# A nanobody against peptidoglycan hydrolase

The starting design was a nanobody modelled against two main patches of a peptidoglycan hydrolase. Its CDR2 met the target's helical residues L33 and F34, with binder G53 making a backbone hydrogen bond to target L33. The target's C-terminal tail, P132 to P135, lay against W105 of CDR3, and its tip reached framework residues S37, L47 and W108.

Target sequence: MPNRYLTAIYTEGGRALPCIDCWGLTLIARVELFGLPMLSNFGGVTRLTPVSMQRACDTEIQRALEQCEPGPGVIAAAYRGRLLDHVGLLVEVDGRLRVLEINPGSGVSLTPLQKFSDKYSKVVFYRDRNLPIAP

Starting nanobody: ELQLVESGGGLVQAGGSLTVSCAASGRTSNIAAMGWSRQAPGKERELVAVIYGLGSTRYADTVKGRFTISRDNAKNTLYLQMNSLKPEDTAMYYCAAKLKDDPDWSYWGQGTQVTVSG

Modelled complex:
């Protein structure tokens, strides 16, 4: 794991290391680890309520991505009811899928996919439309 | 400019082993993923293996359990260890790299020939 991630501090609305939130980390890691396109960072907008930010992130996912099976480079989207509660990025480490995520207090982690899924009632996976992830 | 140079190809008997390498030079800090594809005469190029950031890997079904992709970031070198080789593994093996923020696999080496006999 890059040292920049290990020193990250959870920061609501953060879109750049070292002070970053779950959406911000996902945006940067998609680019740095997989070469995937940058999703919207909403211009660093701080005027959105927490609910409005969650809806904005979900809208961007629905615009740019499609539902898929779990795999490396895939966004894990955790929902509470209809509201997007948390996101992370799937990576494979030692043959096992982990969720790269950041949480308040605990910082960045590589959480086993099952443990991540157990924390939430619904997790849906999303990949980019029509982009090659392999040569 | 990023450049990829493969080496280590050659002739090997069926059941044997071979390692091919790909040295990356230039703007190597911009690499998000590297991989191997292969092309046999008269066939389309096909995926062999990919390695992403944090060491995530993907393999074609035809090579799973026999081939291992690895990357040495300090040397900027990609490896493909090929075991239990079969004549159908005969192909030109190409190294490829995907840069950060690039939707395509835009950088390719010249290839190294692997020939599995008999």
């Amino acid at each position: 794991m890059p040292n920049r991630y290990l020193t990250a501090i959870y920061t609501e609305g953060g879109r750049a290391l070292p002070c970053i939130d779950c959406w911000g980390l996902t945006l940067i890691a998609r680019v740095e680890l997989f070469g995937l396109p940058m999703l919207s960072n909403f211009g660093g907008v701080t005027r959105l309520t927490p609910v409005s930010m969650q809806r904005a992130c979900d809208t961007e996912i629905q615009r740019a991505l499609e539902q898929c099976e779990p795999g490396p480079g895939v966004i894990a989207a955790a929902y509470r009811g209809r509201l997007l509660d948390h996101v992370g990025l799937l990576v494979e480490v030692d043959g096992r899928l982990r969720v790269l995520e950041i949480n308040p207090g605990s910082g960045v982690s590589l959480t086993p996919l099952q443990k991540f899924s157990d924390k939430y009632s619904k997790v849906v996976f999303y990949r980019d439309r029509n982009l090659p992830i392999a040569p | 400019e990023l450049q990829l140079v493969e080496s280590g190809g050659g002739l090997v008997q069926a059941g044997g082993s071979l390692t091919v390498s790909c040295a990356a030079s230039g703007r190597t800090s911009n690499i998000a993923a590297m991989g191997w594809s292969r092309q046999a005469p008269g066939k389309e190029r096909e995926l062999v293996a990919v390695i992403y950031g944090l060491g995530s890997t993907r393999y074609a079904d035809t090579v799973k359990g026999r081939f291992t992709i690895s990357r040495d970031n300090a040397k900027n070198t990609l490896y493909l260890q090929m075991n239990s080789l079969k004549p159908e593994d005969t192909a030109m093996y190409y190294c490829a790299a995907k840069l950060k923020d690039d939707p395509d696999w835009s950088y390719w080496g010249q290839g190294t020939q692997v020939t599995v006999s008999g």

All structures here were predicted, and every verdict on binding was computed from their interfaces rather than measured. Numbering runs sequentially along each chain, without an antibody scheme. Each variant was made from, and compared with, the current lead, initially the starting design.

## Y52F + K100T + P103L

Y52F + K100T + P103L was expected to be a weaker binder than the starting design. Binder Y52 had rested against target F34 and hydrogen-bonded to the I133 backbone. Binder K100 had met target V31 and E32, while binder P103 only grazed the tail. The variant could not be placed reliably, so loss of the tyrosine hydroxyl was only a possible cause.

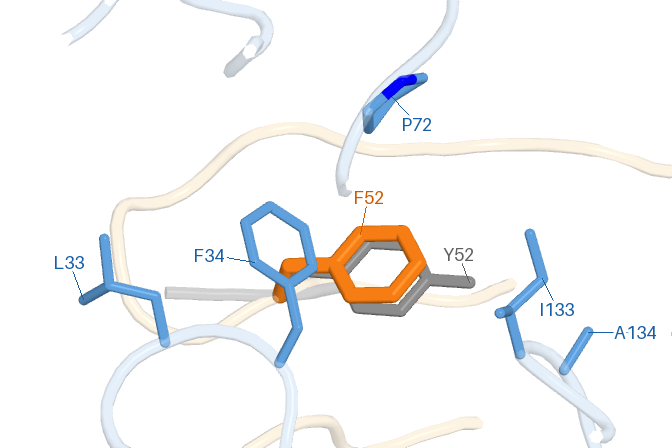
Y52F on the earlier pose near target F34 and I133, with the old side chain gray, the new one orange and target residues blue. Dashes in these pictures mark polar contacts in a single prediction; the text goes by what most predictions agree on, which may be fewer bonds.

## V50T + G53I + R58F

A weaker binder was also predicted for V50T + G53I + R58F. Binder V50 had covered target A134 and P135, binder G53 had bonded to target L33, and binder R58 had brushed target I133. Threonine may have suited the nonpolar tail less well, but the new contacts were uncertain.

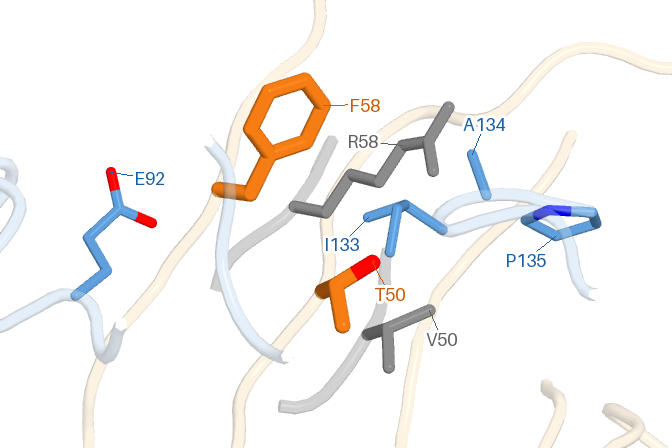
V50T and R58F with target E92, I133, A134 and P135.

## G53Y + W105R + S106V

G53Y + W105R + S106V was expected to be a much stronger binder and became the current lead. Binder Y53 kept the backbone hydrogen bond to target L33 and added packing against target P2 and L33, as a ring can and glycine cannot. Binder R105 had no persistent contact where tryptophan had spanned the tail, and binder V106 lightly touched target P132 and I133.

The pose shifted as well. Binder A32 moved from target F34 to E32, binder A33 gained target I133, and binder R45 gained target P135. Binder S37 lost its hydrogen bond to target P135, and binder L47 left target A134. Both the added ring and the reseated tail may have helped, but no mutation could be credited alone.

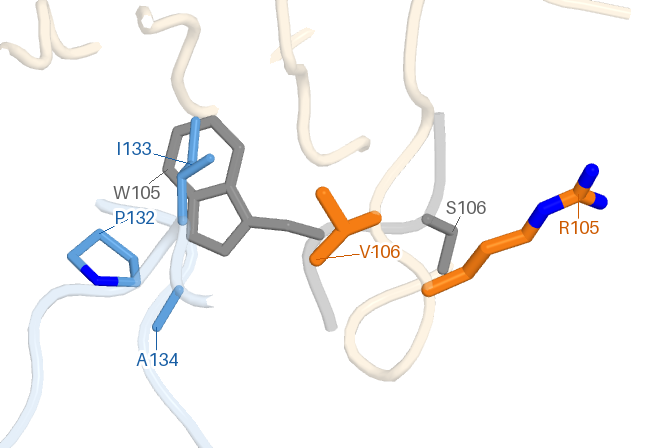
W105R and S106V near target P132, I133 and A134, with the old binder laid onto the new pose.

## Y53S + L54S + R58Y

Y53S + L54S + R58Y gave what was expected to be a far weaker binder. In the current lead, Y53 and L54 together covered target M1, P2, L33 and V91, while binder R58 lay against target L131. No dependable pose emerged, but two small polar serines would probably cover that hydrophobic patch poorly.

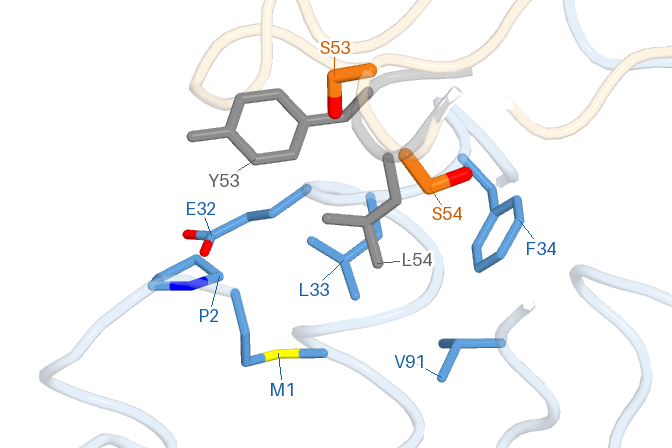
Y53S and L54S on the earlier pose, near target M1, P2, L33 and V91.

## A32N + A33E + K98S

Predicted binding fell sharply with A32N + A33E + K98S. The binder's two alanines had sat against target E32 and I133, and binder K98 had hydrogen-bonded to the backbone of target G35 while touching the tail. The variant's placement was unresolved. A carboxylate beside isoleucine could have been costly, and serine may have been too short to keep the bond.

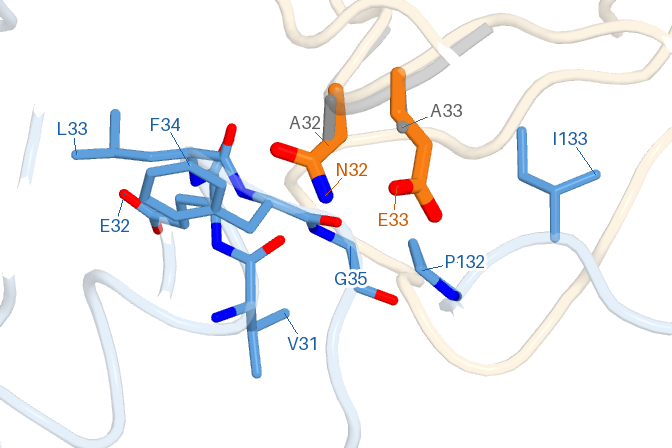
A32N and A33E on the earlier pose, beside target E32, P132 and I133.

## Y52K + Y53T + R58Q

Y52K + Y53T + R58Q was expected to be a much weaker binder. It removed the rings that had met target F34 and P132 on the one hand and P2 and L33 on the other. Glutamine would have ended the like-charge pairing of binder R58 with target R127, but any relief was apparently outweighed. No reliable new contacts could be assigned.

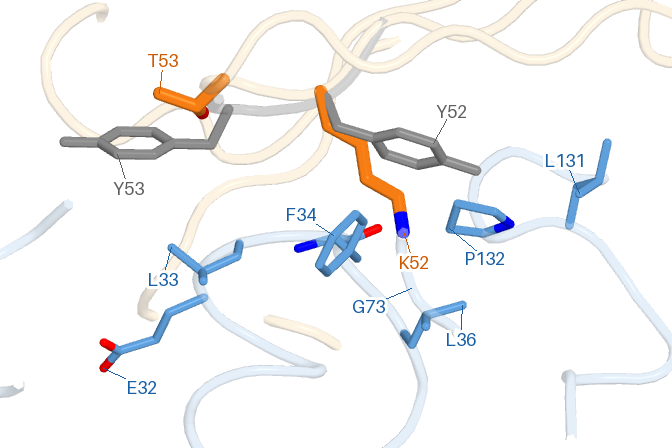
Y52K and Y53T on the earlier pose, with target L33, F34 and P132.

## Y52L + S56Y + A96M

With Y52L + S56Y + A96M, the expectation was again a far weaker binder. Binder S56 had fitted against target P72 and E92, and binder A96 against target I133. Enlarging both could have crowded the interface while binder position 52 lost its aromatic contact with target F34, though the pose was too uncertain to tell.

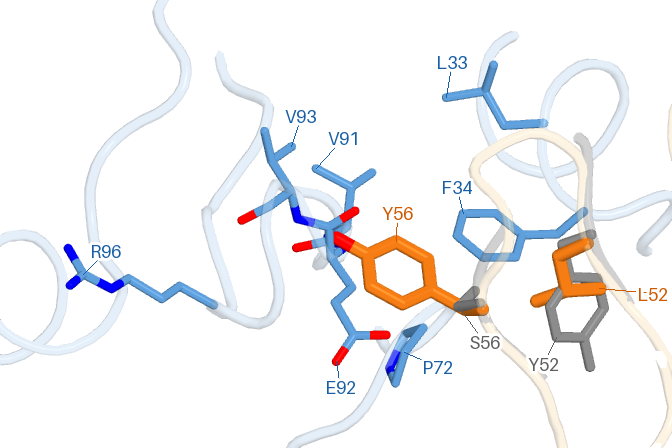
Y52L and S56Y on the earlier pose, near target F34, P72 and E92.

## N30L + M34Q + K98N

N30L + M34Q + K98N was expected to be a stronger binder and was carried forward as the current lead. Binder N98 retained the hydrogen bond to the backbone of target G35 and the contact with I133, but gave up P132. Binder position 30 still had no lasting contact, and position 34 still only skimmed target I133.

Elsewhere, binder V50 gained target I133, binder A33 moved from target I133 to P132, and binder A32 loosened from target E32. Binder K100 came near the similarly charged target R4. A shorter, neutral hydrogen-bonding group at 98 may have let the tail settle better, although indirect effects of the other two mutations remained possible.

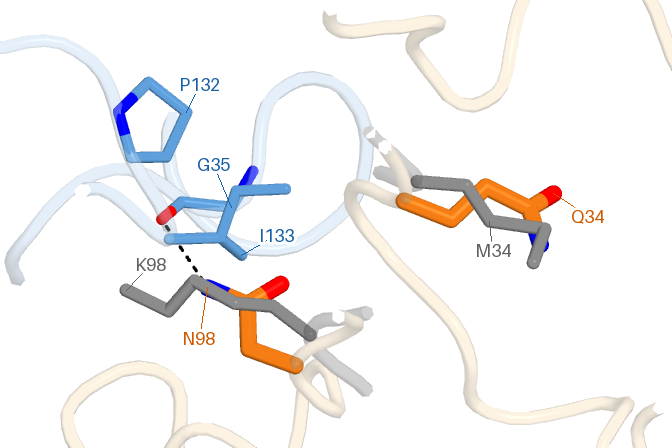
K98N and M34Q with target G35, P132 and I133.

## A33Y + G35I + Y52V

Against the new lead, A33Y + G35I + Y52V was predicted to be a much weaker binder. Binder A33 and Y52 had shared target P132, and the binder's G35 had just reached target I133. Bulk at the two small positions may have taken the tail's space while valine removed a ring, but no trustworthy pose was available to show it.

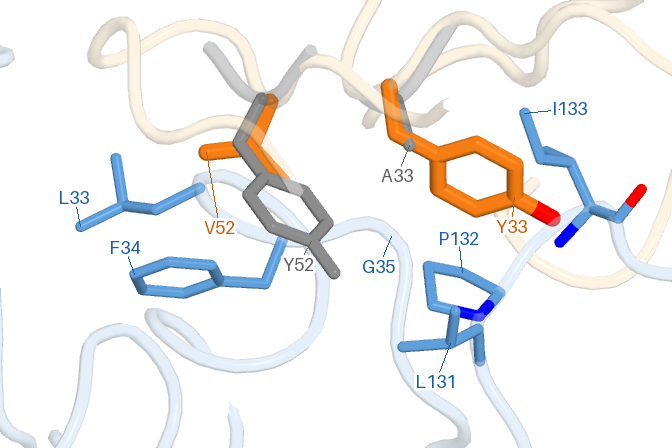
A33Y and Y52V on the earlier pose, beside target F34, P132 and I133.

## G35W + Y52V + R58I

G35W + Y52V + R58I likewise brought a large drop in expected binding. The binder again lost the ring facing target F34 and P132, along with the arginine beside target L131. Tryptophan in place of glycine might also have obstructed target I133. Without a settled pose, these explanations stayed tentative.

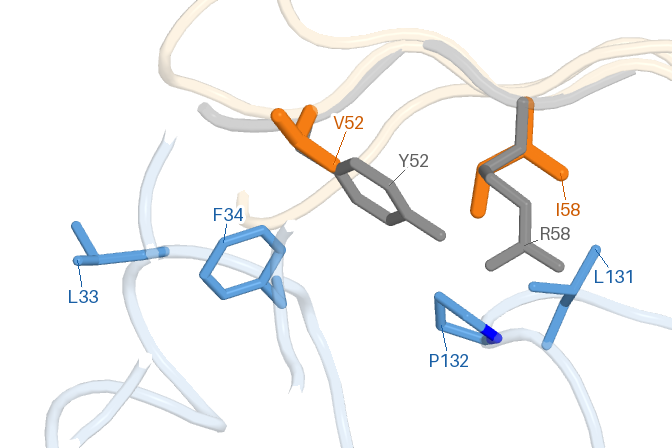
Y52V and R58I on the earlier pose, with target F34, L131 and P132.

## Q34V + L54M + P103Y

A far weaker binder was expected from Q34V + L54M + P103Y. Binder L54 had nestled among target M1, L33 and V91, binder P103 had met target V31, and binder Q34 was marginal to the interface. Replacing proline could have reshaped CDR3, but the variant's contacts were too uncertain to explain the result.

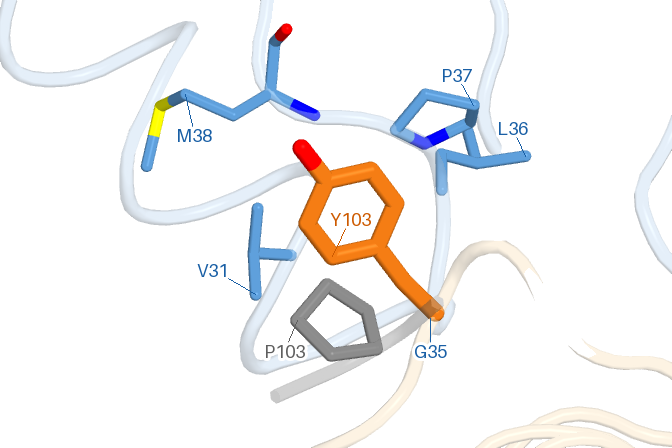
P103Y near target V31, L36, P37 and M38.

## Y53I + S56V + K100G

Y53I + S56V + K100G was modelled as a much weaker binder. Binder Y53 had contacted target P2 and L33, binder S56 target P72, and binder K100 target E32. The new arrangement was unclear. Branched isoleucine may have been a poor substitute for a flat ring, and glycine may have loosened CDR3.

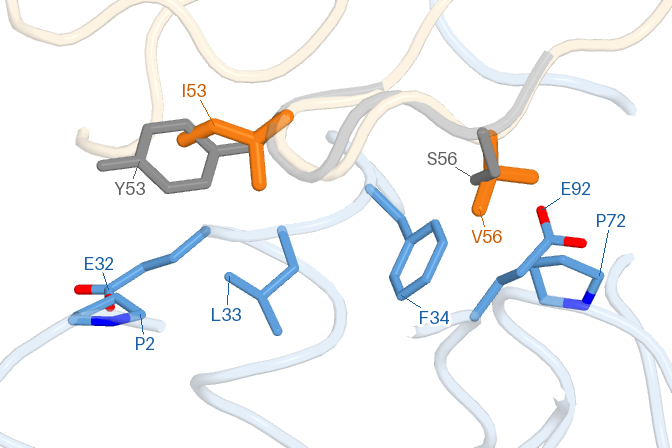
Y53I and S56V on the earlier pose, near target P2, L33 and P72.

## Q34E + N98R + K100R

Q34E + N98R + K100R was expected to be a far weaker binder. Binder R98 lay against target G35 and P132, without asparagine's hydrogen bond to G35 or its contact with I133. Binder R100 still met target E32, and binder E34 had no persistent partner.

Binder A33 and Y52 both lost target P132, and binder V106 lost target I133. New contacts from binder S56 to target E92 and from binder W108 to target A134 apparently did not make up for this looser hold on the middle of the tail.

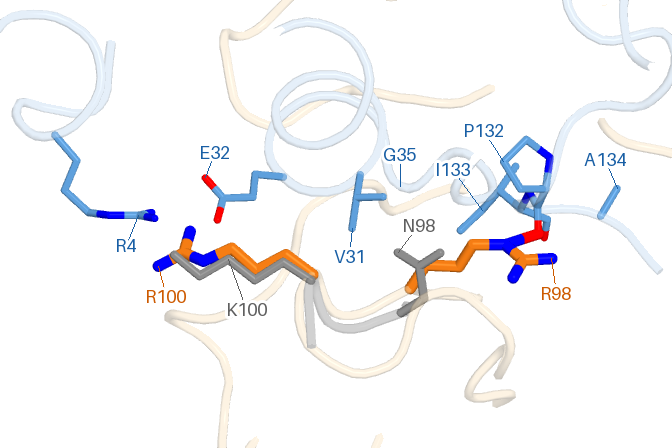
N98R and K100R with target R4, E32, G35 and P132.

## Q34M + Y53R + N98R

Expected binding was also much weaker for Q34M + Y53R + N98R. Binder position 34 returned to its original methionine, while arginines replaced the ring over target P2 and L33 and the amide bonded to target G35. Long, charged side chains may have fitted poorly there, although the complex could not be modelled with confidence.

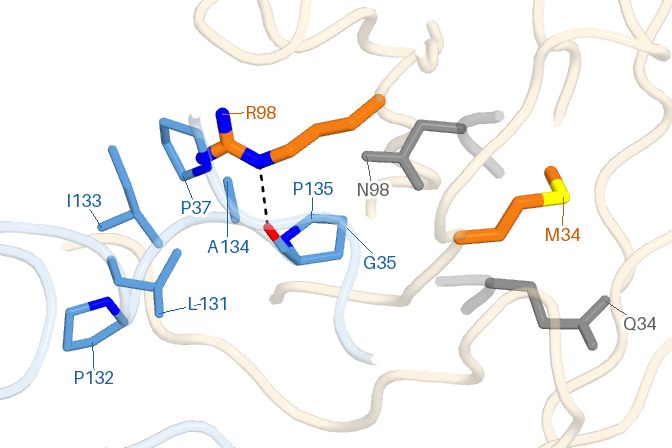
N98R and Q34M near target G35, P132 and I133.

## A32H + V50I + V106Y

A32H + V50I + V106Y was predicted to be a far weaker binder. Binder A32 had skirted target V31 to L33 and G35, while binder V50 and V106 both pressed on target I133. All three mutations added volume, which suggested crowding, but no firm pose supported that reading.

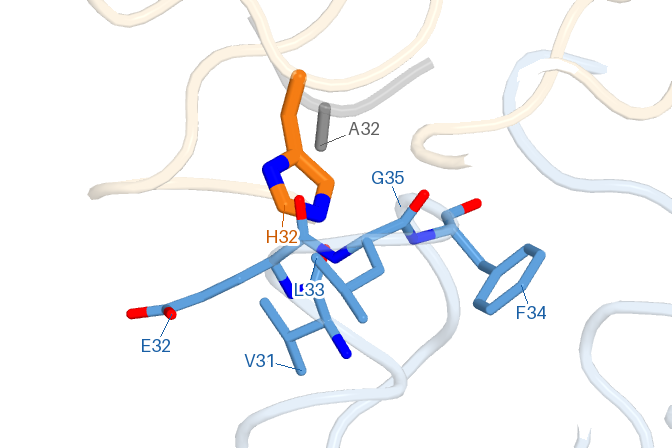
A32H on the earlier pose, beside target V31 through G35.

## Y53V + S56Y + K100H

For Y53V + S56Y + K100H, a much weaker binder was expected. Histidine would have reduced the positive charge near target R4, but the binder also lost its ring at target P2 and L33 and gained bulk beside target P72. Those costs may have dominated, though the new contacts remained undetermined.

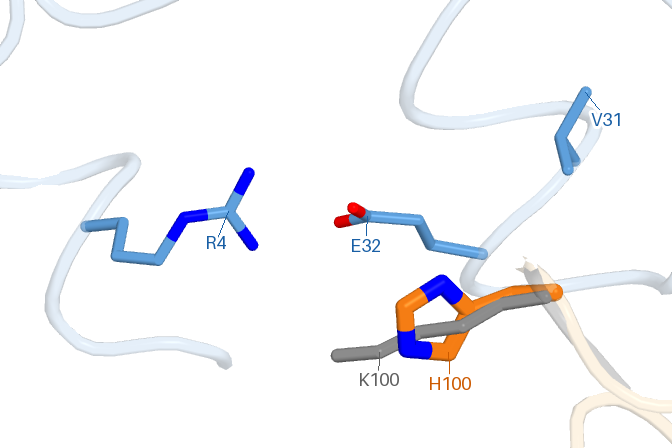
K100H on the earlier pose, with target R4, V31 and E32.

## R58L + N98R + K100R

R58L + N98R + K100R was expected to be a far weaker binder. Binder L58 kept the contact with target L131 without a like charge near R127, and binder R100 met target V31 and E32. Binder R98 hydrogen-bonded to the backbone of target P132 instead of G35, and both it and binder V106 lost target I133. Since the other contacts looked harmless, poorer packing around I133 was a plausible cause, though N98R was never tested alone.

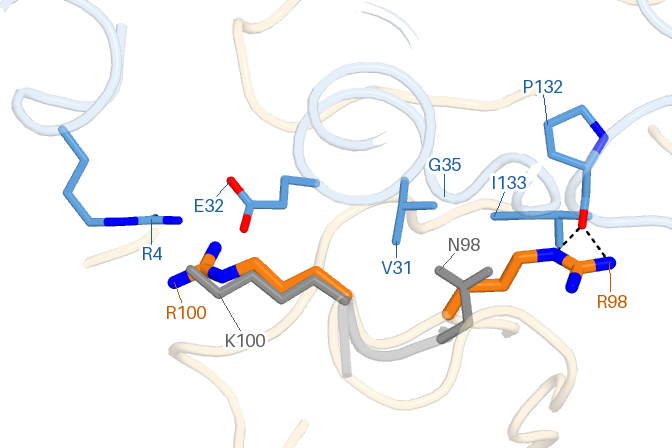
N98R and K100R among target V31, E32, G35, P132 and I133.

## The final design

The best design combined G53Y + W105R + S106V with N30L + M34Q + K98N. It was expected to be a much stronger binder than the starting nanobody, and its interface was predicted with confidence.

Final nanobody: ELQLVESGGGLVQAGGSLTVSCAASGRTSLIAAQGWSRQAPGKERELVAVIYYLGSTRYADTVKGRFTISRDNAKNTLYLQMNSLKPEDTAMYYCAANLKDDPDRVYWGQGTQVTVSG

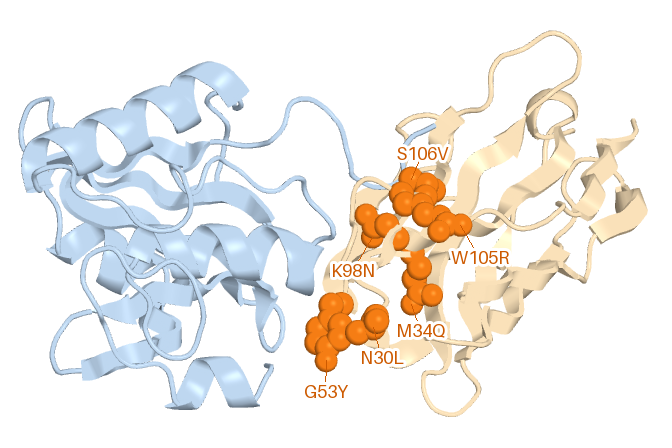
The whole final complex, with the target pale blue, the binder pale orange and side chains that differ from the start as orange spheres.

## What the target wants from a binder

The predictions favored hydrophobic cover for the patch around target L33 and F34, supplied by binder Y52, Y53 and L54 and accompanied by a backbone hydrogen bond from position 53. They also favored compact nonpolar side chains around the tail: binder A33 at target P132, and binder V50, A96 and V106 at target I133. Binder N98 linked target I133 to the G35 backbone with a neutral amide, while framework R45 and W108 held target P135.

The predictions disfavored variants that replaced either CDR2 tyrosine, enlarged binder positions 32, 33, 35, 56 or 96, or put arginine at 98. Removing the like charges at binder 58 or 100 never rescued a variant. Because mutations always came in groups, these preferences described combinations more securely than single residues.